An antibody Fv modelled against the endonuclease RusA

RusA is a crossover junction endodeoxyribonuclease, an enzyme that cuts four-way DNA junctions. The site considered here covered its N-terminal strand, several other strands, and nearby loops and helices, mixing hydrophobic side chains with charged ones.

Target sequence: MRTLDYPVVPVPKPRMTQRDKWQKRPAVMRYRAFCDEVRSRGINLPESDYHVIFVMPMPKSWSKKKQAEMDGKPHQQKPDKDNLEKALLDAIFDDDSRIWDGRVSKVWGTIGMITVRLPE

Starting antibody: VH: EVQLVQSGAEVKKPGESLKISCKGSGYDFARYSIGWVRQMPGKGLEWMGIILPYDSDTRYSPSFQGQVTISADKSISTAYLQWSSLKASDTAMYYCARGDPFSLNLGGFKYWGQGTLVTVSS VL: QSVLTQPPSVSGAPGQRVTISCTGSSSFNYVDALFHWYQQLPGTAPKLLIYGNDKRPSGVPDRFSGSKSGTSASLAITGLQSEDEADYYCQSPLSPESDIVFGGGTKLTVL

Backbone model:
Amino acid sequence: MRTLDYPVVPVPKPRMTQRDKWQKRPAVMRYRAFCDEVRSRGINLPESDYHVIFVMPMPKSWSKKKQAEMDGKPHQQKPDKDNLEKALLDAIFDDDSRIWDGRVSKVWGTIGMITVRLPE
Amino acid sequence: EVQLVQSGAEVKKPGESLKISCKGSGYDFARYSIGWVRQMPGKGLEWMGIILPYDSDTRYSPSFQGQVTISADKSISTAYLQWSSLKASDTAMYYCARGDPFSLNLGGFKYWGQGTLVTVSS
Amino acid sequence: QSVLTQPPSVSGAPGQRVTISCTGSSSFNYVDALFHWYQQLPGTAPKLLIYGNDKRPSGVPDRFSGSKSGTSASLAITGLQSEDEADYYCQSPLSPESDIVFGGGTKLTVL
Repeated sequence: MRTLDYPVVPVPKPRMTQRDKWQKRPAVMRYRAFCDEVRSRGINLPESDYHVIFVMPMPKSWSKKKQAEMDGKPHQQKPDKDNLEKALLDAIFDDDSRIWDGRVSKVWGTIGMITVRLPE
Repeated sequence: EVQLVQSGAEVKKPGESLKISCKGSGYDFARYSIGWVRQMPGKGLEWMGIILPYDSDTRYSPSFQGQVTISADKSISTAYLQWSSLKASDTAMYYCARGDPFSLNLGGFKYWGQGTLVTVSS
Repeated sequence: QSVLTQPPSVSGAPGQRVTISCTGSSSFNYVDALFHWYQQLPGTAPKLLIYGNDKRPSGVPDRFSGSKSGTSASLAITGLQSEDEADYYCQSPLSPESDIVFGGGTKLTVL
């Protein structure tokens, strides 16, 4: 197994509108900055057989007890897993229609992170 | 709550084998890496290596490659550090520490075991 | 020939500010690396003090702060207190796929 750890906070792909070419909505700007970060770090995926783990940073507003309880557990709230994967694939591929297989997990963690696990 | 509990202190002679343990509780043990750190008497922290129990993916510091074996048994939530033949220079405190979900190479260990003192002398 | 070099010791009087450096060697070229800091009180396991260059875990006082410049990091302690007397270690990965290393450690003495 090959494991690559990228300390990049996962960002979902927002719903894009025609006004986004004139408006600098915070969600769109975060998404574009995320894509630039992915590209600058050389984060890549094959067209199949990947496991991507999105580690979502736990909120600072949580108590120490809450953070200890939730650390590493499934992240079962927004943003949606598919929107996180879509943002990553859009950053890596010009045409993600060729992607036909992959595993995606979303968990809470201390540091926002994208971990890529590949066979071999 | 997350806890890492290590096996007790060991007093050994050169040439003997040893396997020390680190038992994790309060979390999904298999999904988090366990790193091992050596601290020789009066010295700093040295990274030894790390394992992800999920699939036993294991990485060693170059200084420790071939010197120790890191393993895990996820069915009992336990990671191990093992020597086939101890040397006097293996006298040290050994810590286990929990990494991030599925990660091997990030650092930033929030949870630490209490340490296992290993003394190797004739 | 440590990959991450820290001063062996630093000192300060109560209430003062001290800084502890963590300098990457010429072979340390992971410019996007995250640096972490640990405090080790005598006879205890290390405790995570700063993660991801500049973030504090819950329960760590805000007088502890971290920063990064290029491949080097710095820990700052303001309002120095006697309980801050400890050993401090920086830590960083060498690459996204490679090992992690500790700095050599710094003993902080409160005068």

No laboratory measurement was made: the structures were computed, as was the effect of each change. Numbering runs sequentially along each chain. Antibody residues are marked heavy-chain or light-chain, and unmarked residues belong to RusA.

In the starting model, CDR-H3 lay against His51, Ile53 and Val107 and joined CDR-L3 in hydrogen bonding to Asp5. Salt bridges linked heavy-chain Asp55 to Arg117, heavy-chain Arg98 to Asp71, and light-chain Glu97 to Arg2. Each variant was made from, and compared with, the best design up to that point, called the baseline.

1. Heavy-chain D55I, in CDR-H2, left computed binding about level and was not kept. The aspartate's salt bridge to Arg117 gave way to isoleucine packing against Met1 and Arg117. Elsewhere, heavy-chain Phe102 gained packing, while heavy-chain Tyr32 and Tyr54 lost hydrogen bonds. The new nonpolar contacts may have offset the lost polar ones.

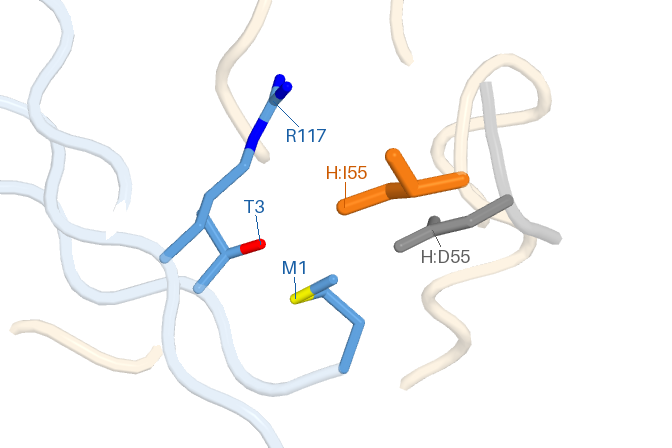
Heavy-chain D55I is shown with the old side chain in gray, the new one in orange, and target Met1, Thr3 and Arg117 in blue. Throughout, dashed lines are the polar contacts of just the one model drawn; the text goes by what most predictions agree on, which may be fewer bonds.

2. Heavy-chain D57S, in the same loop, was predicted to boost binding and entered the baseline. The aspartate had rested against Met1 and hydrogen bonded to Thr3. Serine bonded to Arg117 instead, and heavy-chain Arg31 gained a hydrogen bond to the Gly72 backbone. A small neutral residue may have suited this spot because it costs less to withdraw from water than a carboxylate.

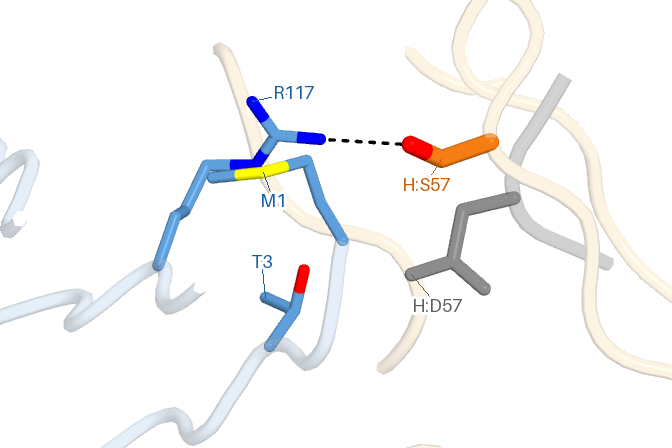
Heavy-chain D57S is shown beside target Met1, Thr3 and Arg117.

3. With heavy-chain P101Y in CDR-H3 and light-chain K55Y in CDR-L2, computed binding went up, and both changes were kept. The proline had touched Gly72, whereas its replacement lay against Ile53 and Val107. The lysine had lacked a stable partner, and the tyrosine in its place met Thr110 and Ile111. Several surrounding contacts also shifted. Both rings covered hydrophobic surface, a plausible source of the gain, but their contributions could not be separated.

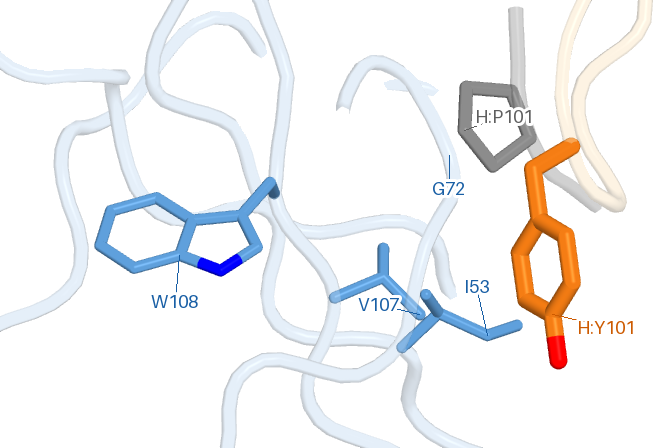
Heavy-chain P101Y is shown among target Ile53, Gly72, Val107 and Trp108.

4. The variant combining heavy-chain S57M with light-chain P96M, in CDR-L3, was predicted to bind more weakly and was set aside. The serine's hydrogen bonds in the baseline, to Arg117 and the Met1 backbone, were exchanged for packing against Met1. The light-chain methionine preserved the proline's contacts with Leu4 and Tyr6 and its backbone bond to Asp5. Either extra bulk in CDR-H2 or the loss of proline's rigidity could have been responsible.

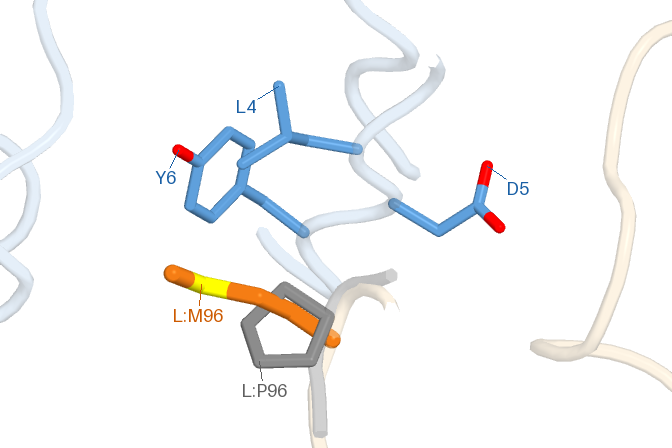
Light-chain P96M is shown alongside target Leu4, Asp5 and Tyr6.

5. Heavy-chain S103A, in CDR-H3, together with light-chain P96S was predicted to diminish binding greatly, and neither was kept. Both original residues had held Asp5, the serine through its hydroxyl and the proline through its backbone, and the proline had also lain against Leu4 and Tyr6. The variant could not be placed reliably on RusA, so its contacts were unknown. Disturbing both loops may have loosened their shared hold on the N-terminal strand.

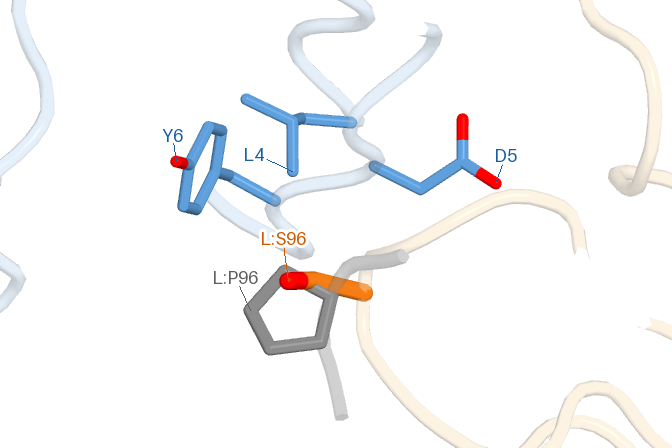
Light-chain P96S is shown with target Leu4, Asp5 and Tyr6.

6. Light-chain D32R, a charge reversal in CDR-L1, was predicted to be harmful, and the baseline stood. The aspartate had formed a salt bridge with Arg41 on a target helix. Arginine found a new partner in Glu37 but also lay against Arg41, bringing positive charges together. That repulsion, along with contacts lost elsewhere to His51, Thr110 and Arg117, probably outweighed the new bridge.

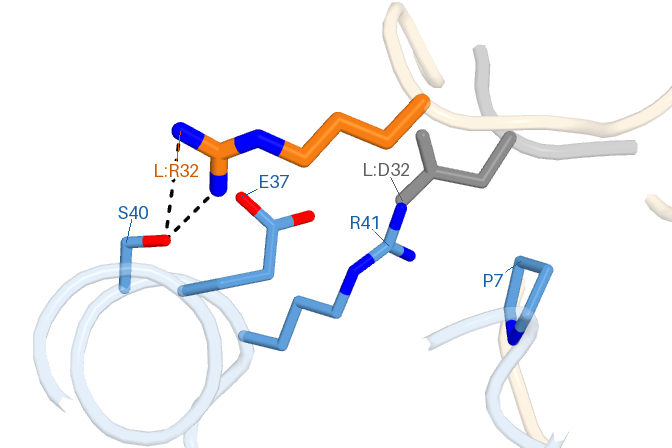
Light-chain D32R is shown near target Pro7, Glu37, Ser40 and Arg41.

7. After heavy-chain D55W, computed binding went down sharply, and the change was dropped. It removed the salt bridge to Arg117, and no dependable model of the complex emerged. Since isoleucine had been tolerated here on an earlier baseline, the lost charge was perhaps only part of the cause, and the large indole ring may have been hard to accommodate.

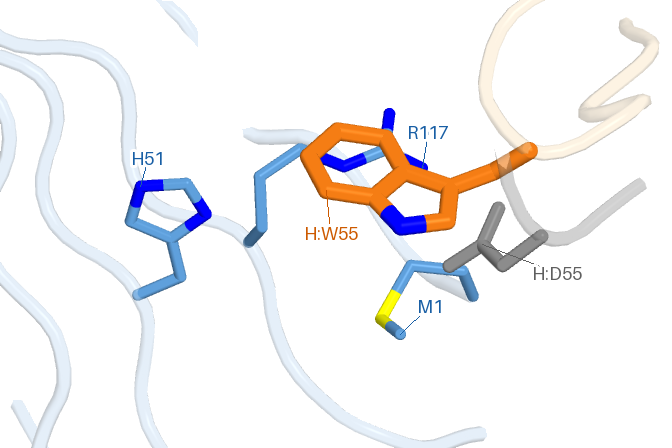
Heavy-chain D55W is shown with target Met1, His51 and Arg117.

8. Heavy-chain S103I was predicted to diminish binding and was not retained. Serine had hydrogen bonded to Asp5, while isoleucine only grazed Thr3 and Asp5. The likely cost was leaving a carboxylate short of a polar partner while gaining almost no packing in return.

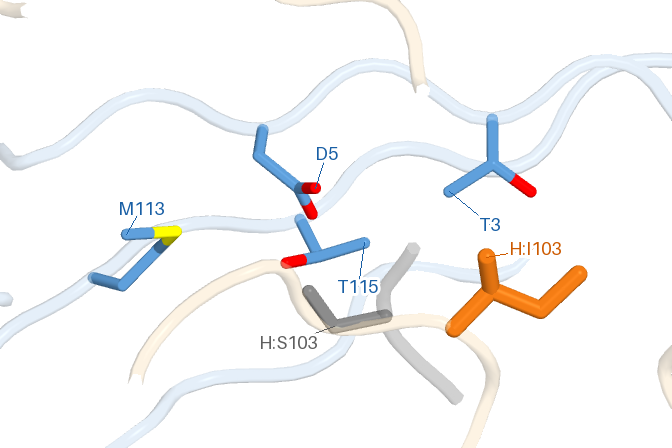
Heavy-chain S103I is shown among target Thr3, Asp5, Met113 and Thr115.

9. Heavy-chain S57A and F102Y, the latter in CDR-H3, were together predicted to be harmless but brought no gain, so the baseline stayed. Alanine gave up the serine's hydrogen bonds to Met1 and Arg117, and tyrosine reproduced the phenylalanine's packing against His51, Ile53 and Arg117. This suggested that small size and neutrality mattered more at heavy-chain position 57 than the hydroxyl did, although the paired changes could have offset each other.

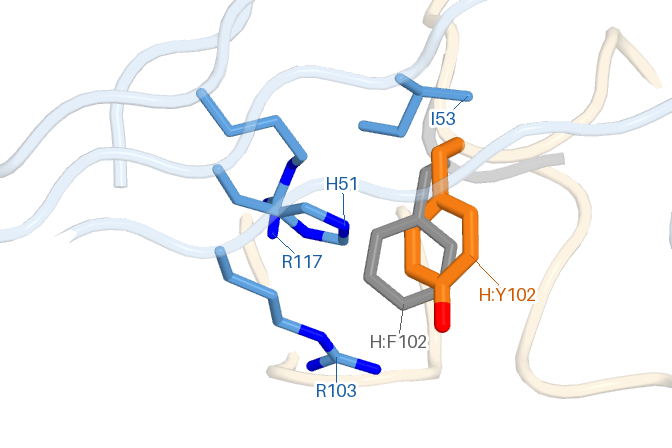
Heavy-chain F102Y is shown beside target His51, Ile53, Arg103 and Arg117.

10. The variant carrying heavy-chain N105G in CDR-H3 and light-chain Y51T in the framework was predicted to bind more tightly and became the baseline. Glycine, like the asparagine before it, scarcely reached Asp5. Threonine lost the tyrosine's hydrogen bond to Thr110 and most of its contact with Thr110 and Ile111. Meanwhile, light-chain Tyr55 left Ile111 and gained a hydrogen bond to Gln67. These contacts did not readily explain the gain, and neither change was tested alone.

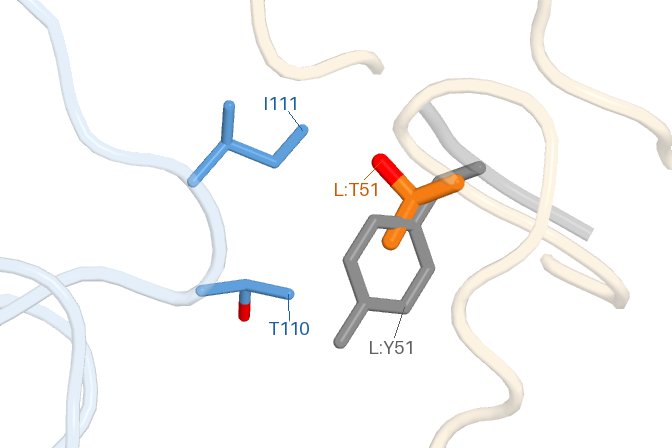
Light-chain Y51T is shown next to target Thr110 and Ile111.

11. Heavy-chain L104Y, in CDR-H3, made little difference to computed binding and was not adopted. Leucine and tyrosine both rested against Thr3. The position apparently had room for a ring but offered it no additional partner.

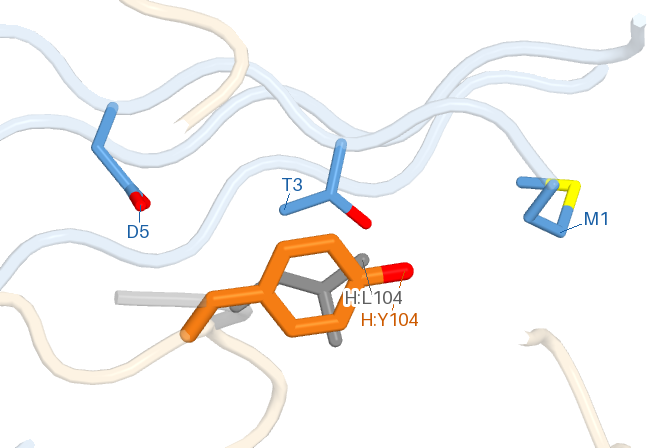
Heavy-chain L104Y is shown with target Met1, Thr3 and Asp5.

12. When heavy-chain D55G was paired with heavy-chain L106Q in CDR-H3, computed binding went down, and both were discarded. Glycine lost the Arg117 salt bridge and made no lasting contact in its place. The leucine had touched Asp5, Tyr6, Pro7 and Met113, of which glutamine retained only Asp5. The uncompensated loss of the bridge was a plausible cause, but the glutamine's share remained unknown.

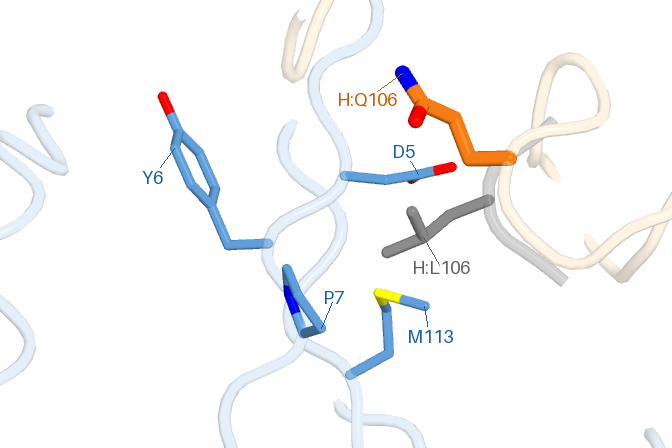
Heavy-chain L106Q is shown among target Asp5, Tyr6, Pro7 and Met113.

13. Heavy-chain Y101F was predicted to be harmless, though no better, and tyrosine stayed. Both rings lay against Ile53 and Val107. The hydroxyl therefore seemed dispensable, as would be expected for a residue that mainly covered aliphatic side chains.

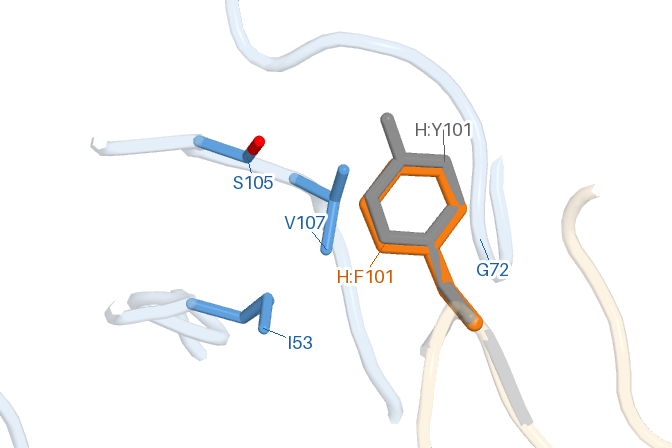
Heavy-chain Y101F is shown near target Ile53, Gly72, Ser105 and Val107.

14. Heavy-chain F102Y with light-chain Y55E was predicted to be harmful and was not carried forward. The new tyrosine kept the phenylalanine's packing and added a hydrogen bond to Arg103. Glutamate still touched Thr110 and formed a salt bridge with Lys60, but lost the hydrogen bond and packing with Gln67. Because heavy-chain F102Y had been tolerated in variant 9, the glutamate was the likelier cause. An exposed salt bridge often repays little of the cost of desolvating its charges.

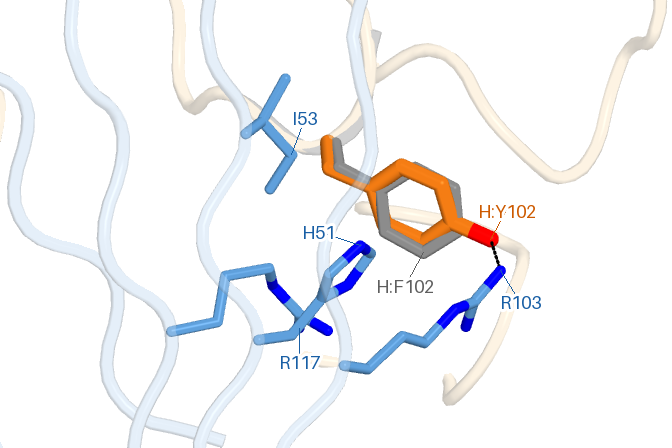
Heavy-chain F102Y is shown with target His51, Ile53, Arg103 and Arg117.

15. With heavy-chain S103A and L104T, computed binding held steady, and the baseline was unchanged. Alanine lost the serine's hydrogen bond to Asp5. The neighbouring threonine kept the leucine's contact with Thr3 and bonded to Asp5 through both side chain and backbone. It may thus have taken over the serine's role, a compensation that variants 5 and 8, with leucine at that position, would have lacked.

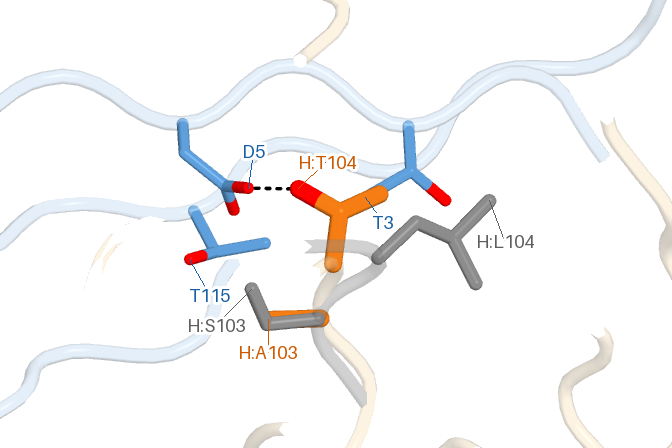
Heavy-chain L104T and S103A are shown beside target Thr3, Asp5 and Thr115.

16. Heavy-chain L106N was predicted to be helpful and joined the baseline. Asparagine gave up the leucine's contacts with Tyr6, Pro7 and Met113, but stayed against Asp5 and formed a hydrogen bond to it. A well-placed polar partner for Asp5 appeared to be worth more than the broader packing. The longer glutamine of variant 12 had made no such bond, suggesting that the amide's reach mattered.

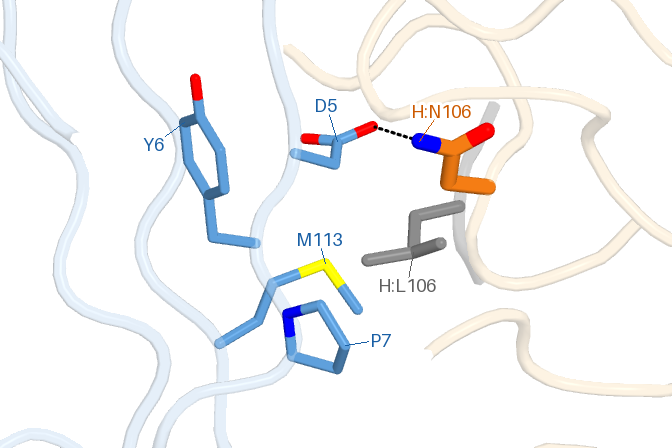
Heavy-chain L106N is shown among target Asp5, Tyr6, Pro7 and Met113.

17. The variant with heavy-chain D55A and light-chain D32G was predicted to bind far more weakly and was set aside. The aspartates had formed salt bridges with Arg117 and Arg41, respectively. Without them, the modelled complex was too uncertain for contacts to be assigned. Losing charged anchors in both chains at once was a reasonable explanation, though their separate costs were unknown.

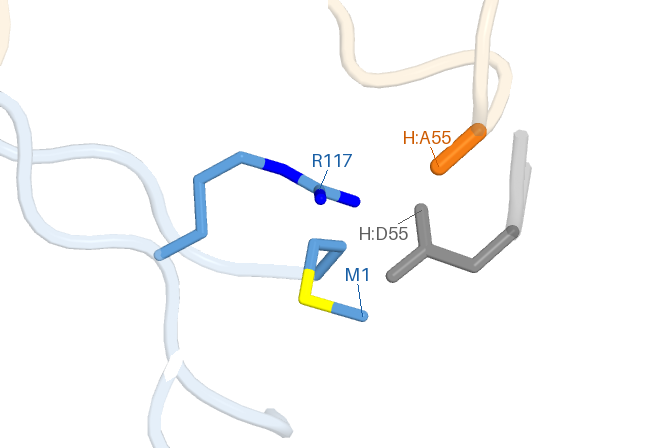
Heavy-chain D55A is shown next to target Met1 and Arg117.

The best design was variant 16, which was predicted to bind far more tightly than the starting antibody and had a confidently modelled interface. It carried heavy-chain D57S, P101Y, N105G and L106N, with light-chain Y51T and K55Y.

Final antibody: VH: EVQLVQSGAEVKKPGESLKISCKGSGYDFARYSIGWVRQMPGKGLEWMGIILPYDSSTRYSPSFQGQVTISADKSISTAYLQWSSLKASDTAMYYCARGDYFSLGNGGFKYWGQGTLVTVSS VL: QSVLTQPPSVSGAPGQRVTISCTGSSSFNYVDALFHWYQQLPGTAPKLLITGNDYRPSGVPDRFSGSKSGTSASLAITGLQSEDEADYYCQSPLSPESDIVFGGGTKLTVL

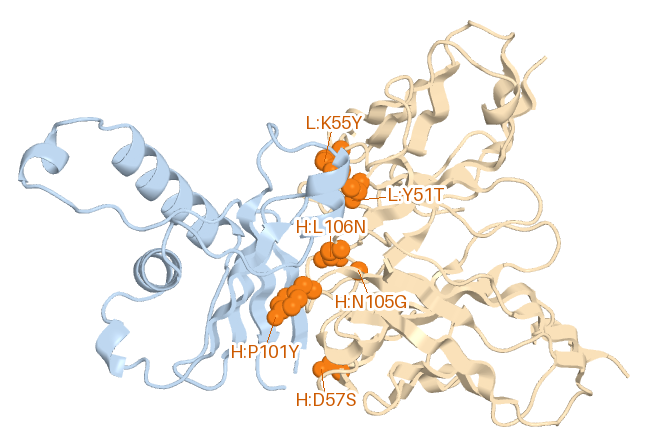
The whole final complex is shown with RusA in pale blue, the antibody in pale orange, and the side chains that differ from the start as orange spheres.

The predictions favored a binder that gave Asp5 on the N-terminal strand several hydrogen-bonding partners. Short polar side chains served at heavy-chain positions 103 and 106, with threonine at heavy-chain position 104 a possible substitute for the former, and light-chain Pro96 added a backbone bond. Aromatic rings at heavy-chain positions 101 and 102 covered His51, Ile53 and Val107, where phenylalanine and tyrosine seemed about equally suitable. Light-chain Tyr55 met Gln67 and Thr110, and a small neutral residue suited heavy-chain position 57. Aspartates at heavy-chain position 55 and light-chain position 32 complemented Arg117 and Arg41.

The same predictions argued against a positive charge facing Arg41, tryptophan at heavy-chain position 55, isoleucine at heavy-chain position 103, and removing both aspartate anchors together. Replacing light-chain Pro96 or making light-chain position 55 acidic also appeared unfavorable, although that evidence came only from paired changes.